# Side-chain replacements in a nanobody against ribosomal protein bS6

The target was small ribosomal subunit protein bS6 from *Desulfuromonas*.

Target sequence: MRTYETIYIVHPEIVGDGYQAIVEKFKGILEGLKANVLKVDEWGTRKLAYPVKKQGRGTYVLMAYEAAADVIAELERRMRINENVIKFQTVLLENGYQETVPAAGETEGAEDVEEEVEDNE

Starting nanobody, numbered sequentially rather than by an antibody scheme: QVQLVESVGGLVQPGDSLRLSCAASGPFFSFLNMAWFRQVPGKEREFVSHINNDGSTNYADSVEGRFTISRDSAKRTVYLQMNTLAPEDTAAYYCAAGLPFMRNPSDPDDYDSWGQGTLVTVSS

Modelled complex:
């Protein structure tokens, strides 16, 4: 089981119930393949760098999930055949899923000036 | 939503180097296109550099060859290495994040999230 993120772009004319059905379809595909869905984010409609399937815009949906590697092939196969999905991409998260991390600022020791004295400000 | 926090900038001499970092918190960092913009008071934000989620980069002509953008997915951080700094590089530097496949990475309007900015001053 590894952690993956998939972004897919829905045809911009698919709205309302049709759009929601697509979002639920791919979440359901992951769940049916025994993936653990961690997050589904809907980022809305954006302009594209170049027309994709003659569309200058697309609606972005992002999913984070834990799955066996073979799940990715089937998810992407289902996306590829869906006429309303104009683009998709999956990446492996080497370090697992982290949504909010105080990590980069986390000190491994003598963190200097970490809390400025509030003596005059 | 992605929150961006830039490193502290600084005051440097002409010819010096300075490295800025921008830490991102929030989901889906691996898909974000990251950029640096800069702004001098009274002027519009100026594109400096961009790095795609696939690692490809682009630079404004004024900084190409002197500045290098890079990213570290494990630390969820993007960097701007600024070499051979000149007084003309004095500005507030802003980190920005946007979704992939954006129309124009040089256009501030294509970015969804912005840092608070950090001041870099190169003495004249």
């Amino acid at each position: 089981m590894r952690t993956y993120e998939t972004i897919y772009i829905v045809h911009p004319e698919i709205v309302g119930d049709g759009y929601q059905a697509i979002v639920e379809k791919f979440k359901g595909i992951l769940e049916g393949l025994k993936a653990n869905v961690l997050k589904v984010d809907e980022w809305g409609t954006r302009k594209l760098a170049y027309p994709v399937k003659k569309q200058g815009r697309g609606t972005y949906v992002l999913m984070a999930y834990e799955a066996a590697a073979d799940v990715i092939a089937e998810l992407e196969r289902r996306m590829r055949i869906n006429e309303n999905v104009i683009k998709f991409q999956t990446v492996l998260l080497e370090n697992g899923y982290q949504e909010t991390v105080p990590a980069a600022g986390e000190t491994e020791g003598a963190e200097d000036v970490e809390e400025e004295v509030e003596d005059n400000e | 939503q992605v929150q961006l926090v830039e490193s502290v900038g600084g005051l440097v001499q002409p010819g010096d180097s300075l490295r800025l970092s921008c830490a991102a918190s929030g989901p889906f960092f691996s898909f974000l296109n990251m950029a640096w913009f800069r702004q001098v008071p009274g002027k519009e934000r100026e594109f400096v550099s961009h790095i795609n989620n696939d690692g490809s980069t682009n630079y404004a002509d004024s900084v190409e060859g002197r500045f290098t953008i890079s990213r570290d997915s494990a630390k969820r951080t993007v960097y701007l290495q600024m070499n051979t700094l000149a007084p003309e590089d004095t500005a507030a530097y802003y980190c920005a994040a946007g979704l992939p496949f954006m129309r124009n990475p040089s256009d501030p309007d294509d970015y969804d999230s912005w840092g608070q900015g950090t001041l870099v001053t190169v003495s004249s």

All structures and the effects of all replacements were computed predictions, not measurements.

## 1. L99F

L99F, in the binder's CDR3, was predicted to be tolerated, with binding essentially unchanged. Leucine had lain against target W43, R46 and Y60. Phenylalanine kept W43 and R46 but lost Y60, while binder F31 gained target L62. The larger ring brought no evident net benefit, and the starting sequence remained the template.

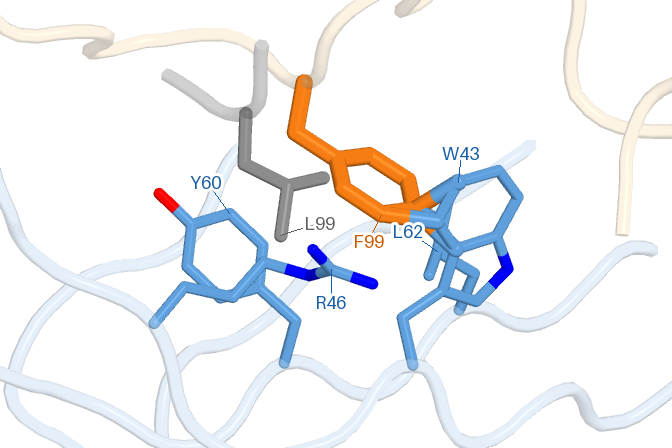
L99F beside target W43, R46, Y60 and L62, with the old side chain gray, the new one orange and target residues blue. Dashes in these pictures mark polar contacts in a single prediction; some don't hold up in repeat predictions, and the text doesn't count them.

## 2. L99P

With L99P, predicted affinity rose. Proline retained leucine's contacts with target W43, R46 and Y60 in a shifted pose. Binder F28 reached target W43 and binder F31 reached target L62, although binder S30 lost its hydrogen bond to target E5. Proline restricts the backbone, which may have favored this seating. This design became the template.

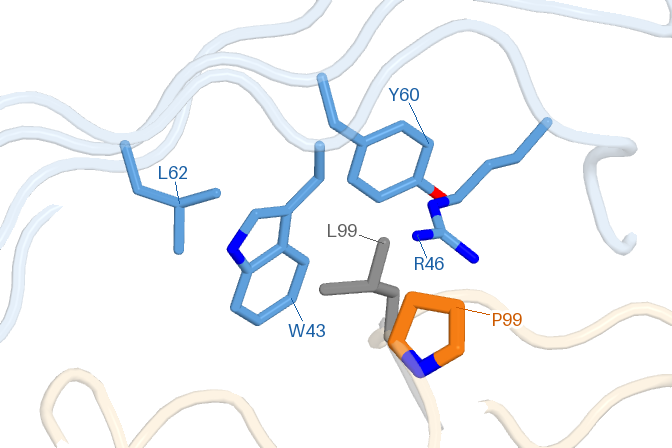
L99P with target W43, R46, Y60 and L62.

## 3. L32E

The CDR1 replacement L32E was predicted to be severely damaging and was dropped. Leucine had rested against target W43. The variant could not be placed reliably, so its contacts were unknown. A carboxylate is costly to remove from water and was plausibly a poor substitute for leucine beside the indole ring.

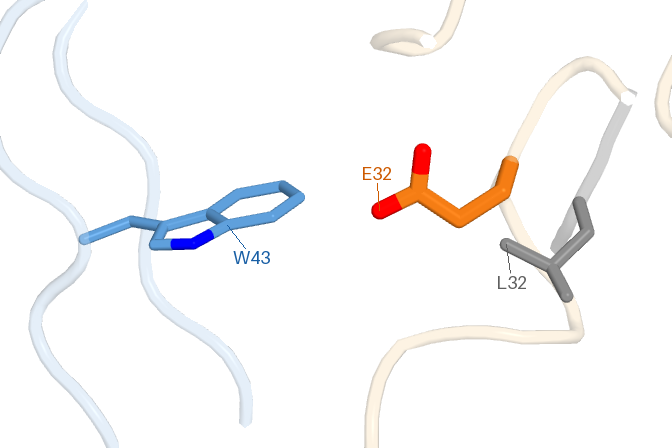
L32E and target W43.

## 4. F31L

Predicted binding was reduced by F31L in CDR1. Phenylalanine had spanned target E5, T6, I7, L62, Q89 and V91, and the smaller leucine no longer reached T6 or Q89. Binder P27 and F28 also lost target Y97 and W43, respectively. Thinner coverage of the target's strands may have caused the decline, and the template stayed as it was.

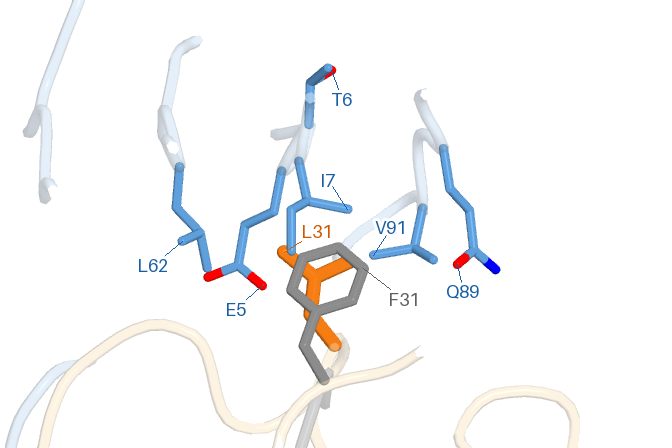
F31L among target E5, T6, I7, L62, Q89 and V91.

## 5. F101W and M102A

Together, F101W and M102A in CDR3 were computed to be favorable. The pose shifted, but tryptophan preserved phenylalanine's contacts with target I9, Y60 and K87 and its main-chain hydrogen bond to A49, while extending to I7 and Q89. Binder residue 102 stayed peripheral: methionine had grazed target A49, and alanine grazed K47, L48 and A49. The broader indole was a plausible source of the gain, though neither replacement was tested alone. Both entered the template.

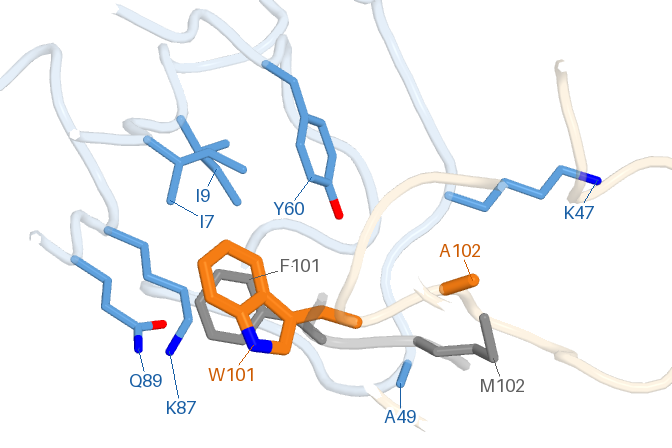
F101W and M102A with target I7, I9, K47, A49, Y60, K87 and Q89.

## 6. F31L, P99L, R103V and N104L

The combination of F31L, P99L, R103V and N104L was predicted to stabilize the complex, and it became the template. Binder L31 again gave up target T6 and Q89, and the restored L99 kept target W43, R46 and Y60. Binder R103 had formed a main-chain hydrogen bond with target K47 but also held a positive charge near that lysine. Valine removed both and only brushed target A49. Binder L104 settled against A49, whereas asparagine had made no lasting contact.

In the altered pose, binder N53 hydrogen-bonded to target Q89 and binder W101 reached target F88. Binder G26 lost its main-chain hydrogen bond to target E99, and binder P100 its packing against target Y60. Relief of repulsion and new nonpolar contact may have outweighed these losses, but no single replacement could be credited, least of all F31L, which had been unfavorable alone.

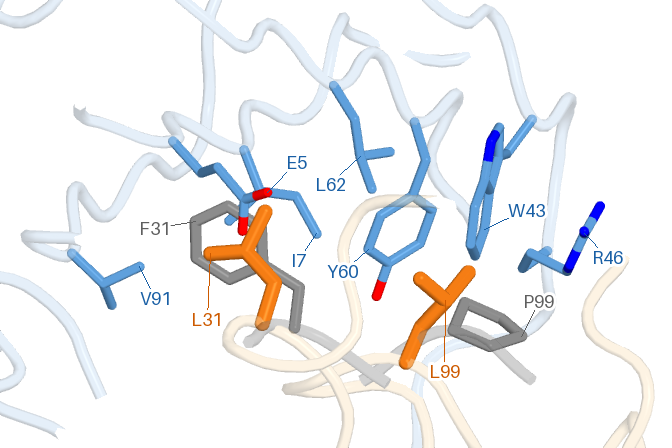
F31L and P99L with target E5, I7, W43, R46, Y60, L62 and V91.

## 7. L99Q

Predicted affinity fell with L99Q, so leucine was retained. Glutamine met the same target residues, W43, R46 and Y60, and a change in pose brought binder framework residue A74 against target N95. The contacts alone did not explain the decline. A polar amide may have suited this largely aromatic patch less well than nonpolar leucine, proline or phenylalanine.

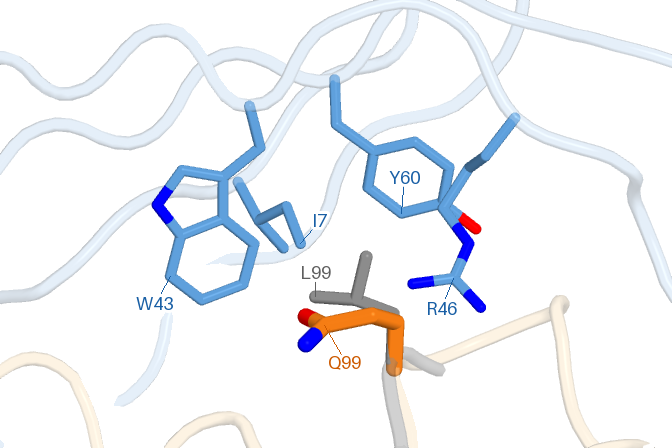
L99Q near target I7, W43, R46 and Y60.

## 8. F28I and L31D

Pairing F28I with L31D was computed to be strongly unfavorable, and neither was kept. Binder F28 had contacted target E5, K39, D41, W43, L62, M63 and A64, whereas isoleucine merely skimmed E5, W43 and L62. Aspartate at binder position 31 held target V91 but lost E5, I7 and L62. The binder moved, and its L32 left target W43. Both the missing ring and an acid introduced near target E5 could have contributed.

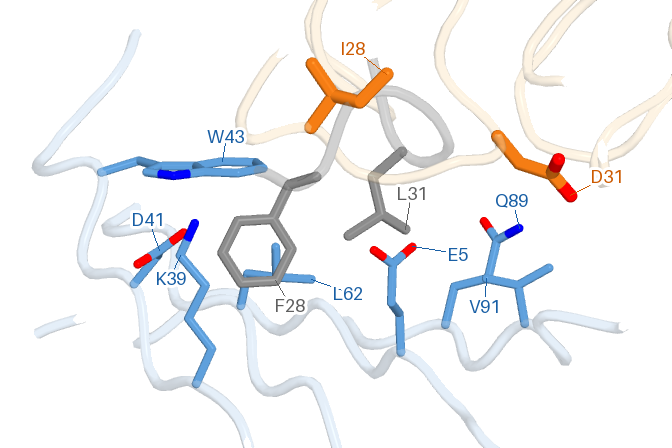
F28I and L31D with target E5, K39, D41, W43, L62, Q89 and V91.

## 9. L31R, L99F, W101M and A102R

A design carrying L31R, L99F, W101M and A102R was predicted to destabilize the complex greatly and was discarded. No dependable pose emerged from which to read new contacts. In the template, L31 had touched target I7, L62 and V91, an unpromising setting for arginine, and W101 had covered a broad surface that methionine was unlikely to fill. L99F had been tolerated in an earlier template, but the damage here could not be apportioned.

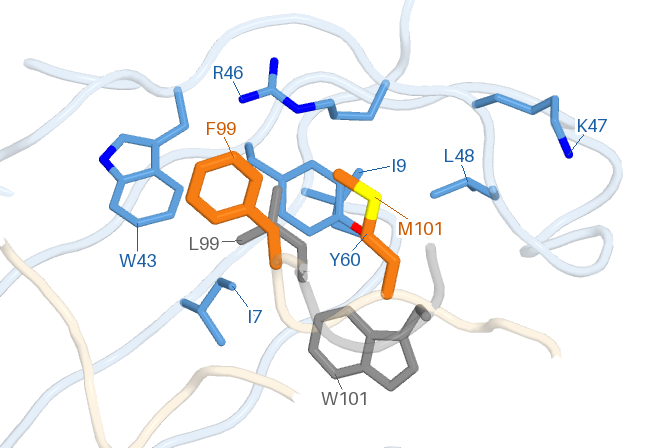
W101M and L99F laid onto the earlier design's pose, with target I7, I9, W43, R46, K47, L48 and Y60.

## 10. D112F

Predicted binding was improved by D112F in CDR3. Aspartate had formed a salt bridge with target R46, while phenylalanine leaned against target W43 instead. The pose adjusted, and binder A74 met target N95. Salt bridges near solvent often contribute little, so aromatic contact with the tryptophan may have been worth more. F112 was carried into the template.

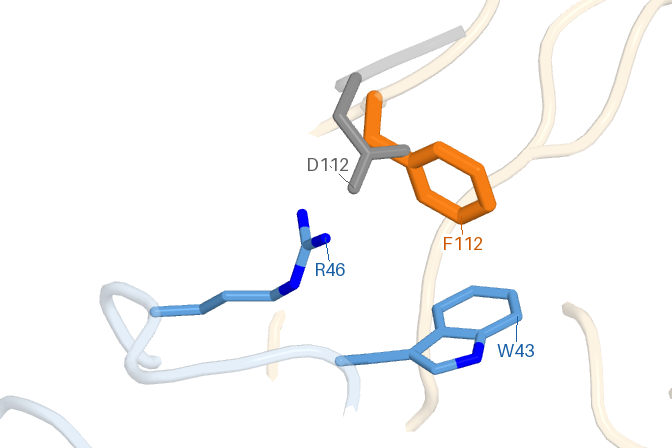
D112F beside target W43 and R46.

## 11. F28L

F28L caused a steep fall in predicted affinity and was not adopted. Phenylalanine had lain across target E5, K39, D41, L62, M63 and A64. Leucine rested only against W43 and L62, with a backbone hydrogen bond to E5. As the pose changed, binder P27, L31 and A74 lost target K39, L62 and N95, respectively. New contacts from binder S25 to target T100 and binder L31 to target Q89 evidently did not compensate. Hydrophobicity alone seemed insufficient at position 28.

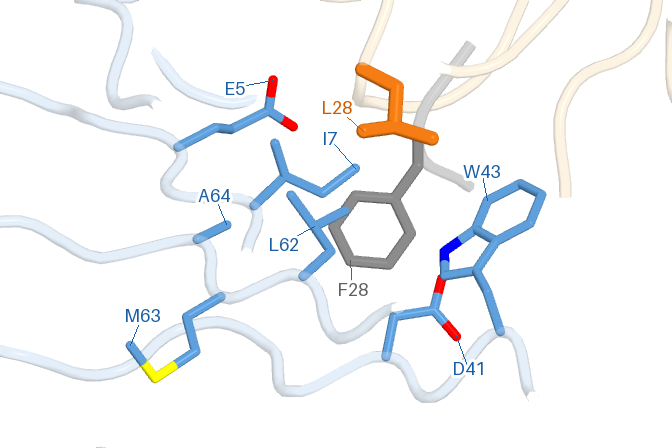
F28L among target E5, I7, D41, W43, L62, M63 and A64.

## 12. F28I and L99I

F28I with L99I was predicted to be highly damaging, leaving the template unchanged. Binder I99 kept leucine's target partners, W43, R46 and Y60, but I28 contacted only target W43 and L62. In the shifted pose, binder P27, A74 and F112 parted from target K39, N95 and W43, respectively. The resemblance to F28L suggested that the missing ring mattered, although a cost from L99I could not be excluded.

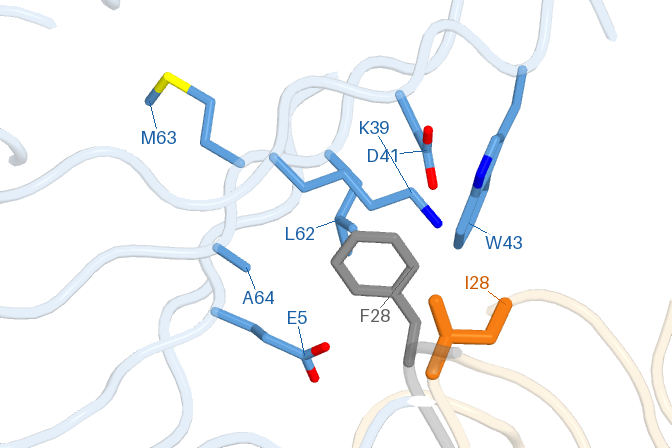
F28I with target E5, K39, D41, W43, L62, M63 and A64.

## 13. A102L

Predicted binding was sharply reduced by A102L, and alanine stayed. Alanine had lightly touched target K47, L48, A49 and Y60, and leucine made similarly faint contact with K47 and A49. The binder shifted, and its W101 lost target Y50. These small differences did not account for so large an effect, though extra bulk may have disturbed the loop's seating.

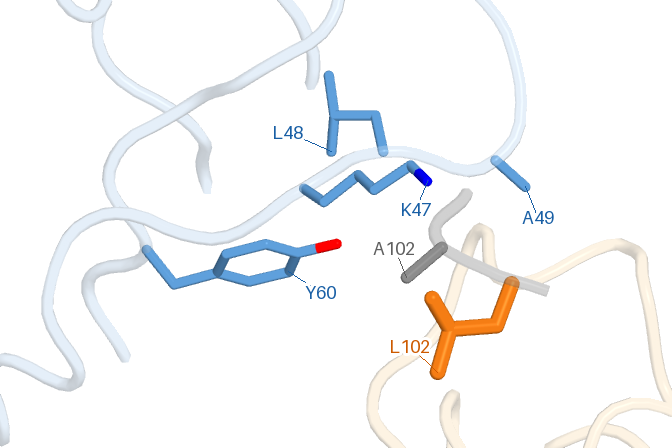
A102L near target K47, L48, A49 and Y60.

## 14. F28K

The replacement F28K was computed to be very unfavorable and was set aside. Lysine formed a salt bridge with target D41 and touched W43 and L62, but forfeited the ring's contacts with E5, K39, M63 and A64. The pose moved, separating binder P27 from target K39 and binder A74 from target N95. A complementary charge apparently could not replace a broad, flat side chain.

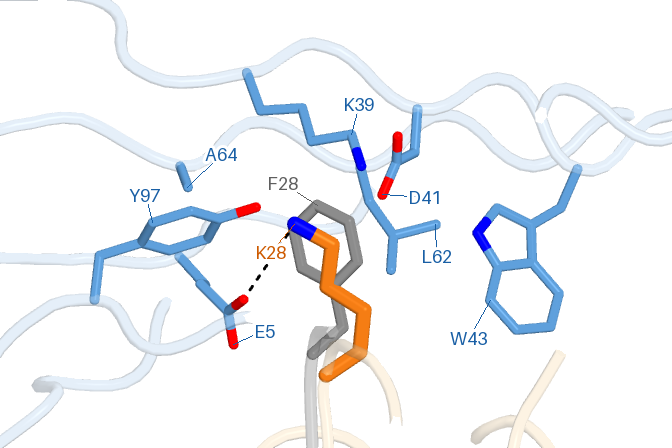
F28K with target E5, K39, D41, W43, L62, A64 and Y97.

## 15. F112K

F112K was predicted to destabilize the complex, so the template kept phenylalanine. The contact with target W43 disappeared, and in the shifted pose lysine's positive charge lay near target R46. Lost aromatic contact and charge repulsion probably both contributed.

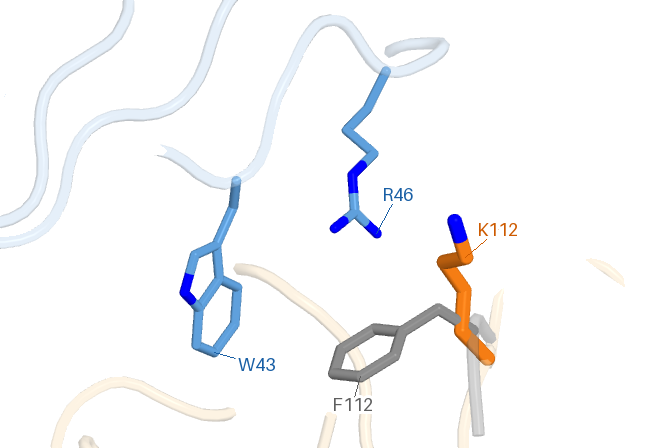
F112K beside target W43 and R46.

## The resulting design and what the target favors

Design 10 was the best overall, with a confidently modelled interface and predicted binding greatly improved over the start. It carried F31L, F101W, M102A, R103V, N104L and D112F.

Final sequence: QVQLVESVGGLVQPGDSLRLSCAASGPFFSLLNMAWFRQVPGKEREFVSHINNDGSTNYADSVEGRFTISRDSAKRTVYLQMNTLAPEDTAAYYCAAGLPWAVLPSDPDDYFSWGQGTLVTVSS

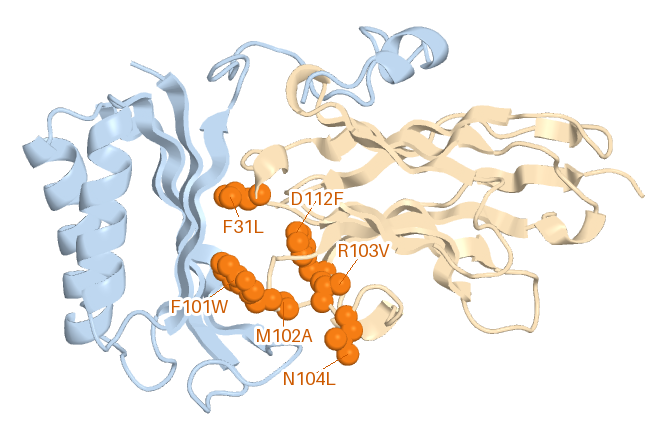
The whole final complex, with the target pale blue, the binder pale orange and side chains that differ from the start as orange spheres.

The predictions favored aromatic and nonpolar coverage of the target's strands. In CDR1, they favored phenylalanine at 28, spanning target E5, K39, D41 and L62 to A64, and leucine at 32 against target W43. Binder position 31 suited a hydrophobic residue over target I7, L62 and V91, with leucine accepted only alongside other replacements.

In CDR3, they favored leucine or proline at 99 against target W43, R46 and Y60, and phenylalanine at 112 beside W43. Tryptophan at 101, reaching target I7, I9, Y50, Y60 and K87 to Q89, was favored together with a small alanine at 102. Uncharged V103 and L104 near target A49 were likewise supported only in combination. Binder N53 and the backbone of P100 supplied hydrogen bonds to target Q89 and Y60, respectively, but neither was varied.

The predictions argued against removing the ring at binder position 28, placing glutamate at 32 or glutamine at 99, enlarging 102 to leucine, and putting a positive charge at 112 near target R46. Charged residues at 31 also appeared unfavorable, though they were never tested alone.